Client: The site on Protein C10 from Lygus hesperus is mostly helical, with greasy methionine, leucine and aromatic side chains lying among arginines and other polar groups. How does a nanobody cover the greasy parts without stranding the polar ones?

The target sequence is MMSDPSIFTPETARAALNAILEALEQEDNAVKINEAKVGAGNDMLKVMQYVFPLIVQVEMDVIKKFGFTDTREGIIQFTQLIVSLEKEDDIVADLHSQVRGYYLPPVTISNDMGL

The starting nanobody is QVQLQESGGGLVQPGGSLRLSCAASGDISGALYVGWYRQSPGKQRELVATIILQVETYHVYSVKGRFTISRENAKNAWYLQMNSLKPEDTGVYYCHAYLDDGNQSWGQGTQVTVSS

The predicted pose of the binder on its target:
């Protein structure tokens, strides 16, 4: 249901973020993302140039179903709401971290566990 | 058409602080992300910190807790506060913007040297 995004609850945020994660795993998206990641390697400049736009485009396509426009303004508005809600909802924070993990490495887990 | 200019680099002792500033000339409102990269001699340019979609900040692990990126939208500027500096932070720091039309802008770079 395309409804007013100003009524954006933690439950709706969880649904939107899960839908984004599901879309990122669909075969056509996963292939493009993997090819971009392989091409970028460990070069964060290339990751931000080639991987990040693919992730944002999937986000933009999905958030249309939740009442946001598929524009720069829409993804900014969506992201502002997610950042606000993650402060009060640990599940929103975890799901958002998983989406970010497609183009930003986790800052705490790999060093603590790899040493 | 957008030009970026860094300032605030210099020589500092380990444990010291610096504040880098990036001033943009022209319309940066279309930026999908802005940030700071650094380059040491013989190494590739690496990400230090970024602000994504105007709201999400990210700092690479090696600087998290010591560096803070911030943005001042009204001044068309963003900053890197660098605390507890270490010799491995030495390098040329570049501000960077990636726009929604796929174009990028880079500053000229500012040298940061951390030596005892």
């Amino acid at each position: 249901m395309m409804s007013d995004p100003s009524i954006f609850t933690p439950e709706t945020a969880r649904a939107a973020l899960n839908a984004i994660l599901e879309a990122l795993e669909q075969e056509d998206n996963a292939v493009k993302i993997n090819e971009a990641k392989v091409g970028a390697g460990n070069d964060m400049l290339k990751v931000m140039q080639y991987v990040f736009p693919l992730i944002v485009q999937v986000e933009m396509d999905v958030i249309k179903k939740f009442g946001f426009t598929d524009t720069r303004e829409g993804i900014i508005q969506f992201t502002q709401l997610i950042v606000s809600l993650e402060k009060e909802d640990d599940i929103v924070a975890d799901l958002h971290s998983q989406v970010r993990g497609y183009y930003l490495p986790p800052v705490t887990i790999s060093n603590d566990m790899g040493l | 058409q957008v030009q970026l200019q860094e300032s605030g680099g210099g020589l500092v002792q380990p444990g010291g602080s610096l504040r880098l500033s990036c001033a943009a000339s022209g319309d940066i409102s279309g930026a999908l992300y802005v940030g700071w990269y650094r380059q040491s001699p013989g190494k590739q340019r690496e990400l230090v910190a970024t602000i994504i979609l105007q709201v999400e900040t990210y700092h690479v692990y090696s600087v998290k807790g010591r560096f803070t990126i911030s943005r001042e939208n009204a001044k068309n500027a963003w900053y890197l506060q660098m605390n507890s500096l270490k010799p491995e932070d030495t390098g040329v720091y570049y501000c960077h913007a990636y726009l929604d039309d796929g174009n990028q802008s880079w500053g000229q770079g500012t040298q940061v040297t951390v030596s005892s």

Consultant: We can examine that trial by trial, comparing each variant with the template, meaning the best design so far. All structures and binding effects here are computed, and none is measured. Numbering runs sequentially along each chain, without an antibody scheme.

Client: The first trial puts leucine in place of the binder's Asp101, a CDR3 residue with no steady target contact. Is that a gain-of-affinity substitution?

Consultant: Yes, predicted affinity improves, and this becomes the template. Leu101 rests against target Tyr50. The binder's Gly30 and Leu99 gain backbone hydrogen bonds to target Arg72, while its Ser29 loses one and its Asp100 loses a salt bridge there. Removing the charge and resettling the loops may matter more than the leucine's own contact.

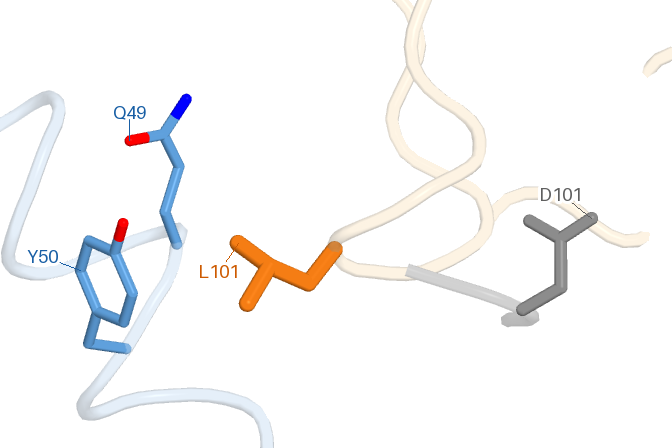
Leucine in place of binder Asp101 near target Gln49 and Tyr50, with the old side chain gray, the new one orange and target residues blue. Here and below, any dashes link polar atoms that lie close in one sampled model; the text goes by what most predictions agree on, which may be fewer bonds.

Client: Take phenylalanine in place of the binder's Ile52 and threonine in place of its Leu101. The CDR2 isoleucine touches target Met48, Phe52 and Leu104, and the leucine touches Tyr50. Does this weaken or strengthen the association?

Consultant: It weakens it in the predictions. The ring keeps those partners and adds target Tyr103, while the threonine loses Tyr50. The ring may fit awkwardly, but the two effects cannot be separated.

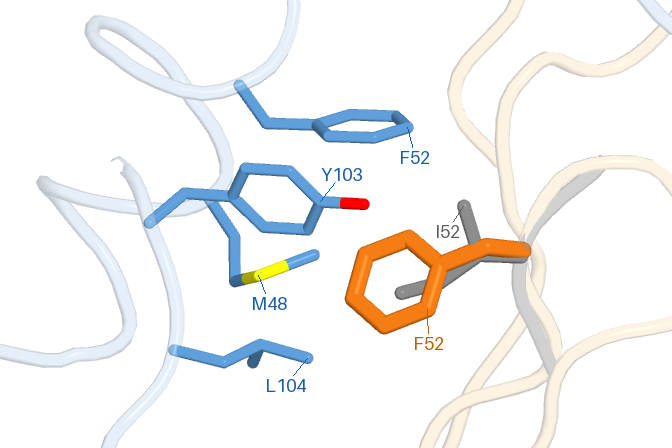
Phenylalanine in place of binder Ile52, with target Met48, Phe52, Tyr103 and Leu104.

Client: In CDR1, consider alanine in place of Gly30, whose backbone hydrogen-bonds to target Arg72, and tyrosine in place of Ala31, which grazes that arginine. Is the variant affinity-enhancing, affinity-reducing or neutral?

Consultant: Neutral, as modelled. The new alanine only brushes target Arg72 and Glu73, without the hydrogen bond, and the tyrosine finds no steady partner. Binder Leu99 now leans on Arg72, perhaps compensating.

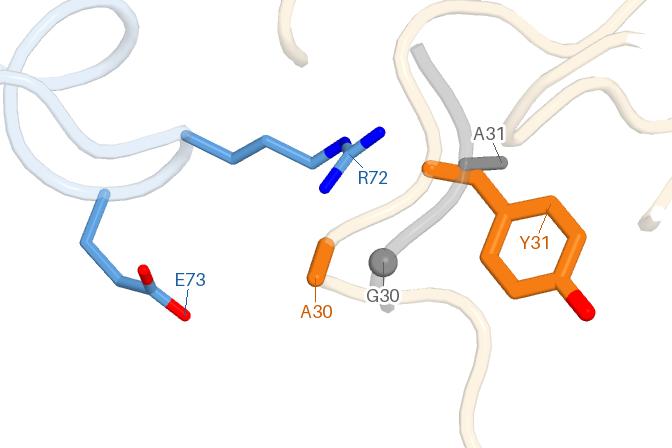
Alanine in place of binder Gly30 and tyrosine in place of Ala31, near target Arg72 and Glu73.

Client: What about threonine in place of the binder's Ile52, against target Met48, Phe52 and Leu104, with phenylalanine in place of its Leu99, whose backbone bonds to target Arg72? Is affinity gained?

Consultant: No, predicted affinity falls sharply and the pose shifts. The phenylalanine keeps the backbone bond, but threonine retains only target Phe52, and binder Gln54 and Val55 lose contacts too. A small polar residue probably underfills this greasy patch, although the pairing leaves that unproven.

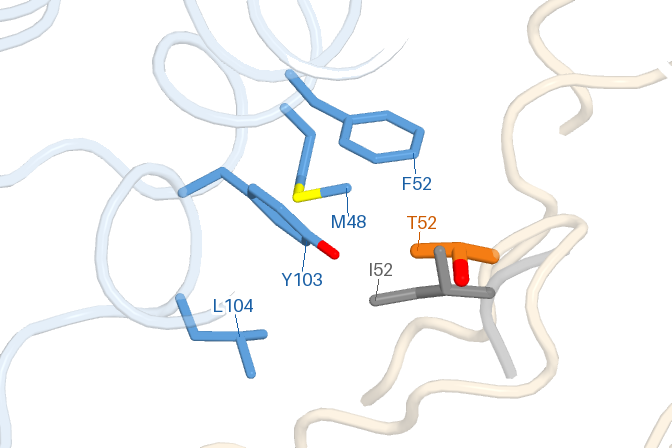
Threonine in place of binder Ile52, with target Met48, Phe52, Tyr103 and Leu104.

Client: Suppose the binder has leucine in place of Gly30, the backbone partner of target Arg72, and leucine in place of Ile52 on that same greasy patch. Weaker or stronger?

Consultant: Stronger, by prediction, and both leucines join the template. Leu30 keeps the hydrogen bond and lies against target Arg72 and Glu73. Leu52 meets target Phe52 and Tyr103, giving up Met48 and Leu104, while binder Leu32 gains target Pro53 and Val56. Covering the hydrocarbon stems of charged residues could help, as could a better-shaped fit, but neither substitution earns sole credit.

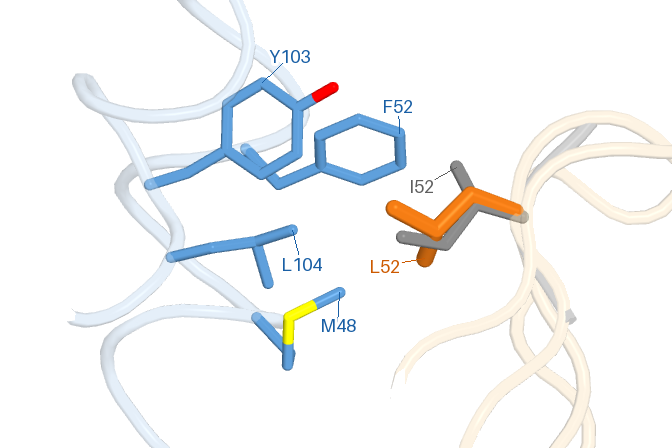
Leucine in place of binder Ile52, with target Met48, Phe52, Tyr103 and Leu104.

Client: How would you classify isoleucine in place of Leu53, a CDR2 residue touching target Phe52, Ile75, Ile76 and Thr79?

Consultant: Neutral in the calculations, so the template stands. Isoleucine loses Thr79 but keeps the hydrophobic partners, which apparently accept either shape.

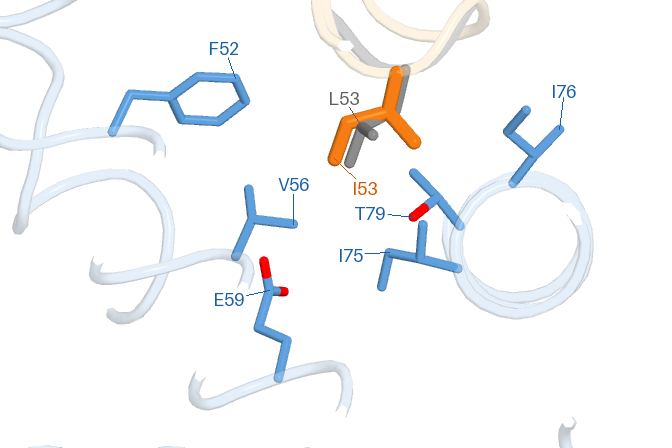
Isoleucine in place of binder Leu53, with target Phe52, Ile75, Ile76 and Thr79.

Client: Tyr98 in CDR3 lies against target Gln49 and Pro53 and hydrogen-bonds to the Gln49 backbone. Does lysine in place of Tyr98 raise affinity?

Consultant: No, predicted affinity is about unchanged. Lysine only skims Gln49, but binder Tyr33 picks up a bond to that backbone and binder Leu101 reaches Pro53. The ring seems dispensable.

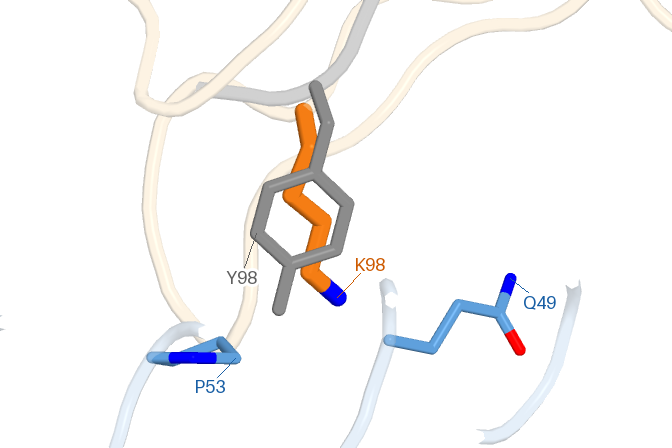
Lysine in place of binder Tyr98, near target Gln49 and Pro53.

Client: Now take glutamate in place of Thr57 in CDR2, whose backbone bonds to target Arg100, and threonine in place of binder Tyr98, beside target Gln49 and Pro53. Which way does the association move?

Consultant: It is predicted to weaken. Glutamate loses the bond and forms no salt bridge with Arg100, while threonine makes no steady contact. Binder Tyr33 also loses its bond to the target Met48 backbone. Since lysine is tolerated at 98, I tentatively suspect the glutamate.

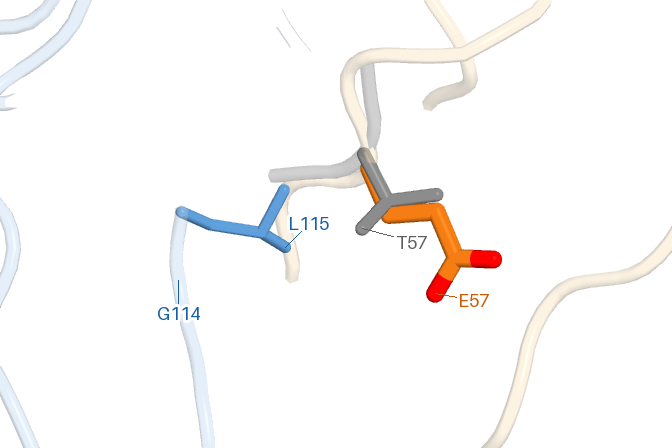
Glutamate in place of binder Thr57, with target Gly114 and Leu115.

Client: Classify threonine in place of Tyr58 with tyrosine in place of His59, both in CDR2. Tyr58 lies on target Leu104 and Pro105, and His59 has no steady partner.

Consultant: Strongly affinity-reducing, as computed. Threonine keeps Leu104 but loses Pro105, and the new tyrosine engages nothing steadily. Binder Leu30 also loses its bond to target Arg72. Aromatic rings stack well on proline, so removing that ring is a plausible cause.

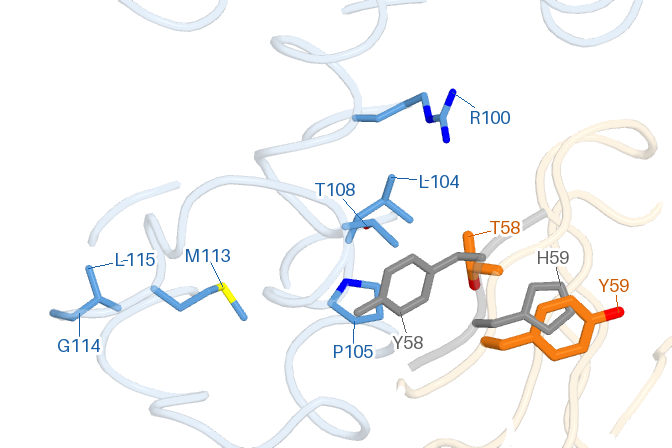
Threonine in place of binder Tyr58 and tyrosine in place of His59, with target Arg100, Leu104 and Pro105.

Client: Is there a gain from histidine in place of the binder's Thr57, bonded to target Arg100, with glutamine in place of its Tyr58, on target Leu104 and Pro105?

Consultant: No, predicted affinity drops a long way. Histidine has no steady contact, and glutamine holds only Leu104. Losing Pro105 again accompanies a large setback, which implicates the tyrosine ring, though neither trial isolates it.

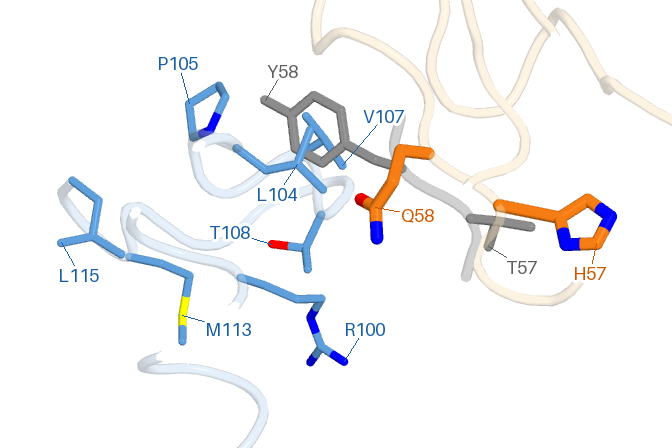
Histidine in place of binder Thr57 and glutamine in place of Tyr58, with target Arg100, Leu104 and Pro105.

Client: Consider glutamine in place of the binder's Val55, which touches target Thr79 and Gln80, and phenylalanine in place of its Tyr98, the partner of target Gln49 and Pro53. Does the association weaken or strengthen?

Consultant: It is expected to do neither. Both newcomers keep those neighbors, although phenylalanine lacks the hydroxyl for the Gln49 bond. The fairly polar surface facing binder position 55 probably accommodates an amide as readily as valine.

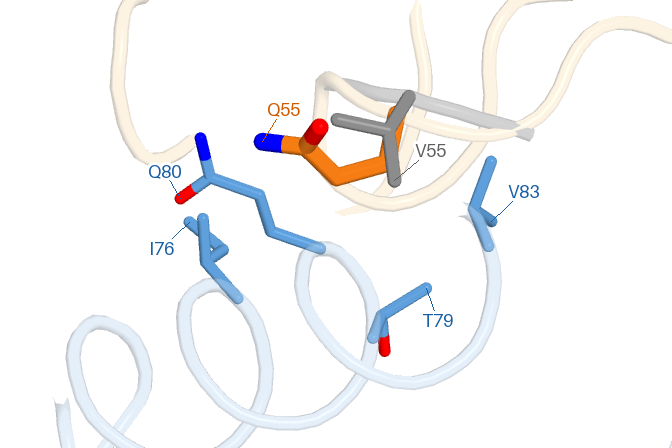
Glutamine in place of binder Val55, with target Ile76, Thr79, Gln80 and Val83.

Client: Where would you class phenylalanine in place of binder Tyr98, at target Gln49 and Pro53, combined with alanine in place of binder Leu101, at target Tyr50?

Consultant: As neutral in the model. The ring stays seated without its hydrogen bond, and alanine loses Tyr50. That contact appears to be worth little, suggesting the earlier gain at 101 owes more to removing aspartate.

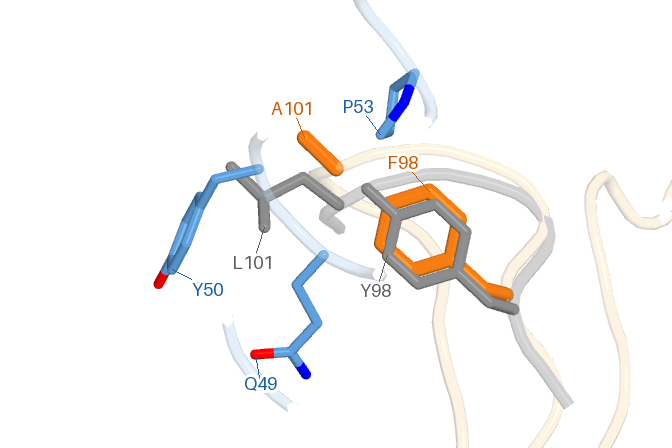
Phenylalanine in place of binder Tyr98 and alanine in place of Leu101, near target Gln49, Tyr50 and Pro53.

Client: Does arginine in place of binder Tyr98, with its contacts to target Gln49 and Pro53, improve affinity?

Consultant: No, computed affinity stays much the same. Arginine preserves the bond to the Gln49 backbone but gives up the ring's packing, again suggesting a permissive position.

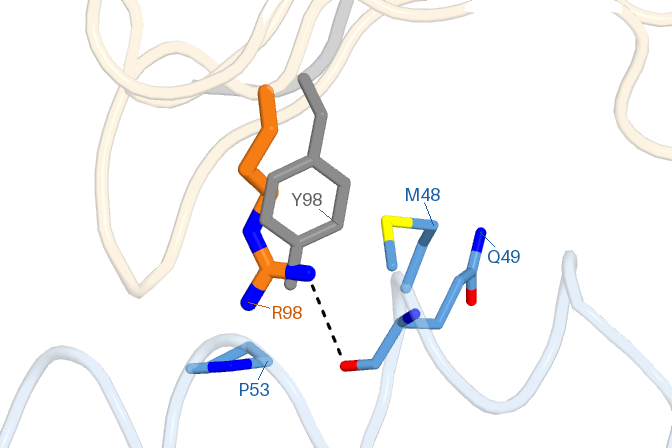
Arginine in place of binder Tyr98, near target Met48, Gln49 and Pro53.

Client: And does tyrosine in place of binder Leu101, the neighbor of target Tyr50, loosen or tighten the association?

Consultant: Neither, by prediction. The ring leaves Tyr50 and only grazes target Leu54, so its extra bulk probably buries little.

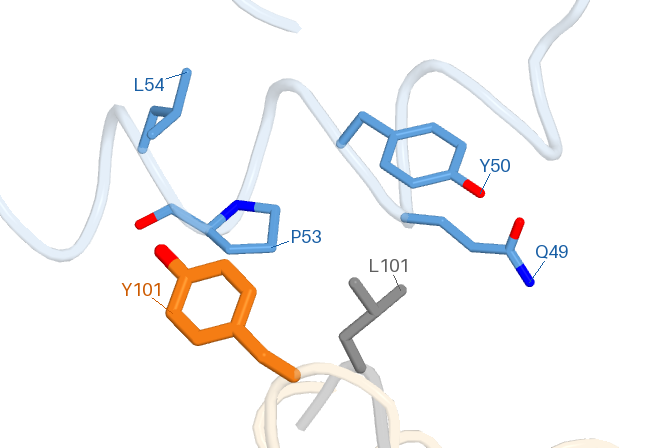
Tyrosine in place of binder Leu101, near target Tyr50 and Leu54.

Client: Classify lysine in place of Tyr33 in CDR1 with isoleucine in place of Glu56 in CDR2. Tyr33 touches target Met48 and Phe52 and bonds to the Met48 backbone. Glu56 touches target Thr79 and His96, and hydrogen-bonds to His96 and Tyr103.

Consultant: Affinity-enhancing in the predictions, making this the template. Those hydrogen bonds all go, but lysine still lies against Met48 and Phe52, and isoleucine contacts target Thr79, His96 and Arg100. Binder Leu30 and Leu32 reach target Ile76, though Leu32 loses other partners. Stripping water from a glutamate may cost more than its bonds repay, but either substitution could be responsible.

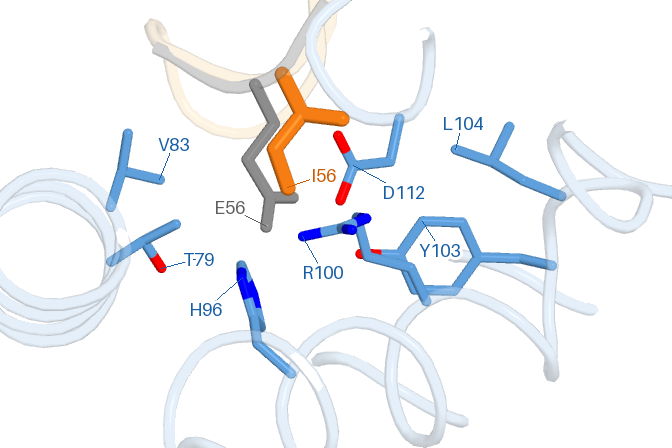
Isoleucine in place of binder Glu56, with target Thr79, His96, Arg100 and Tyr103.

Client: Is tyrosine in place of Leu99, which now rests on target Arg72 from CDR3, a gain-of-affinity substitution?

Consultant: No, modelled affinity is essentially level. Tyrosine also rests on Arg72, so either side chain seems to serve. That tolerance of a ring points, indirectly, to binder Thr52 as the trouble in the earlier pairing with Phe99.

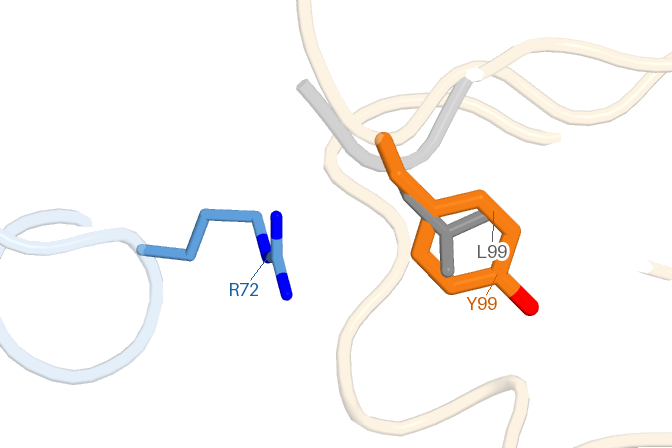
Tyrosine in place of binder Leu99, beside target Arg72.

Client: Which design comes out best overall?

Consultant: The template carrying Leu30, Lys33, Leu52, Ile56 and Leu101. Its predicted binding is far better than the starting nanobody's, and its interface is modelled with confidence.

Its sequence is QVQLQESGGGLVQPGGSLRLSCAASGDISLALKVGWYRQSPGKQRELVATILLQVITYHVYSVKGRFTISRENAKNAWYLQMNSLKPEDTGVYYCHAYLDLGNQSWGQGTQVTVSS

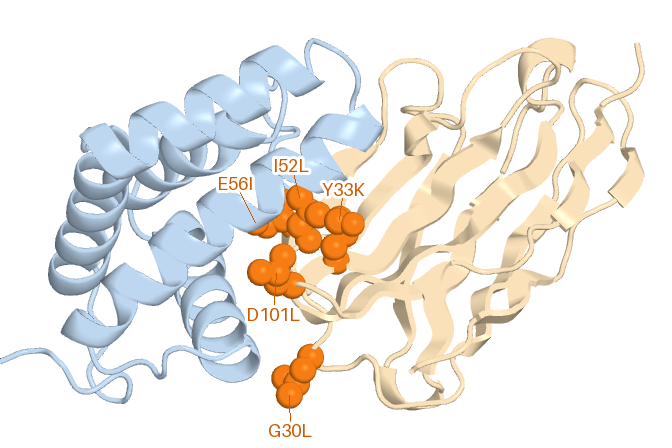
The whole final complex, with the target pale blue, the binder pale orange and side chains that differ from the start as orange spheres.

Client: So what does this target want from a binder?

Consultant: The predictions favor a largely hydrophobic CDR2, though much of the evidence comes from paired substitutions. That means leucine at binder position 52 against target Met48, Phe52, Tyr103 and Leu104, leucine or isoleucine at 53 against target Phe52 and Ile75, isoleucine at 56 by target Thr79, His96 and Arg100, and tyrosine at 58 over target Leu104 and Pro105.

They also favor surrounding target Arg72 with the binder's Leu30, Leu32 and Leu99, plus a salt bridge from its Asp100, which returns in the best design. Binder Lys33 covers target Met48 and Phe52, while the unvaried framework residues Tyr37, Arg45 and Leu47 cover target Met44 and Leu45.

Binder positions 55, 98, 99 and 101 show some latitude, although leucine is preferred to aspartate at 101. What the predictions advise avoiding is threonine or phenylalanine at 52, glutamate or histidine at 57, and especially trading the ring at 58 for a smaller polar side chain.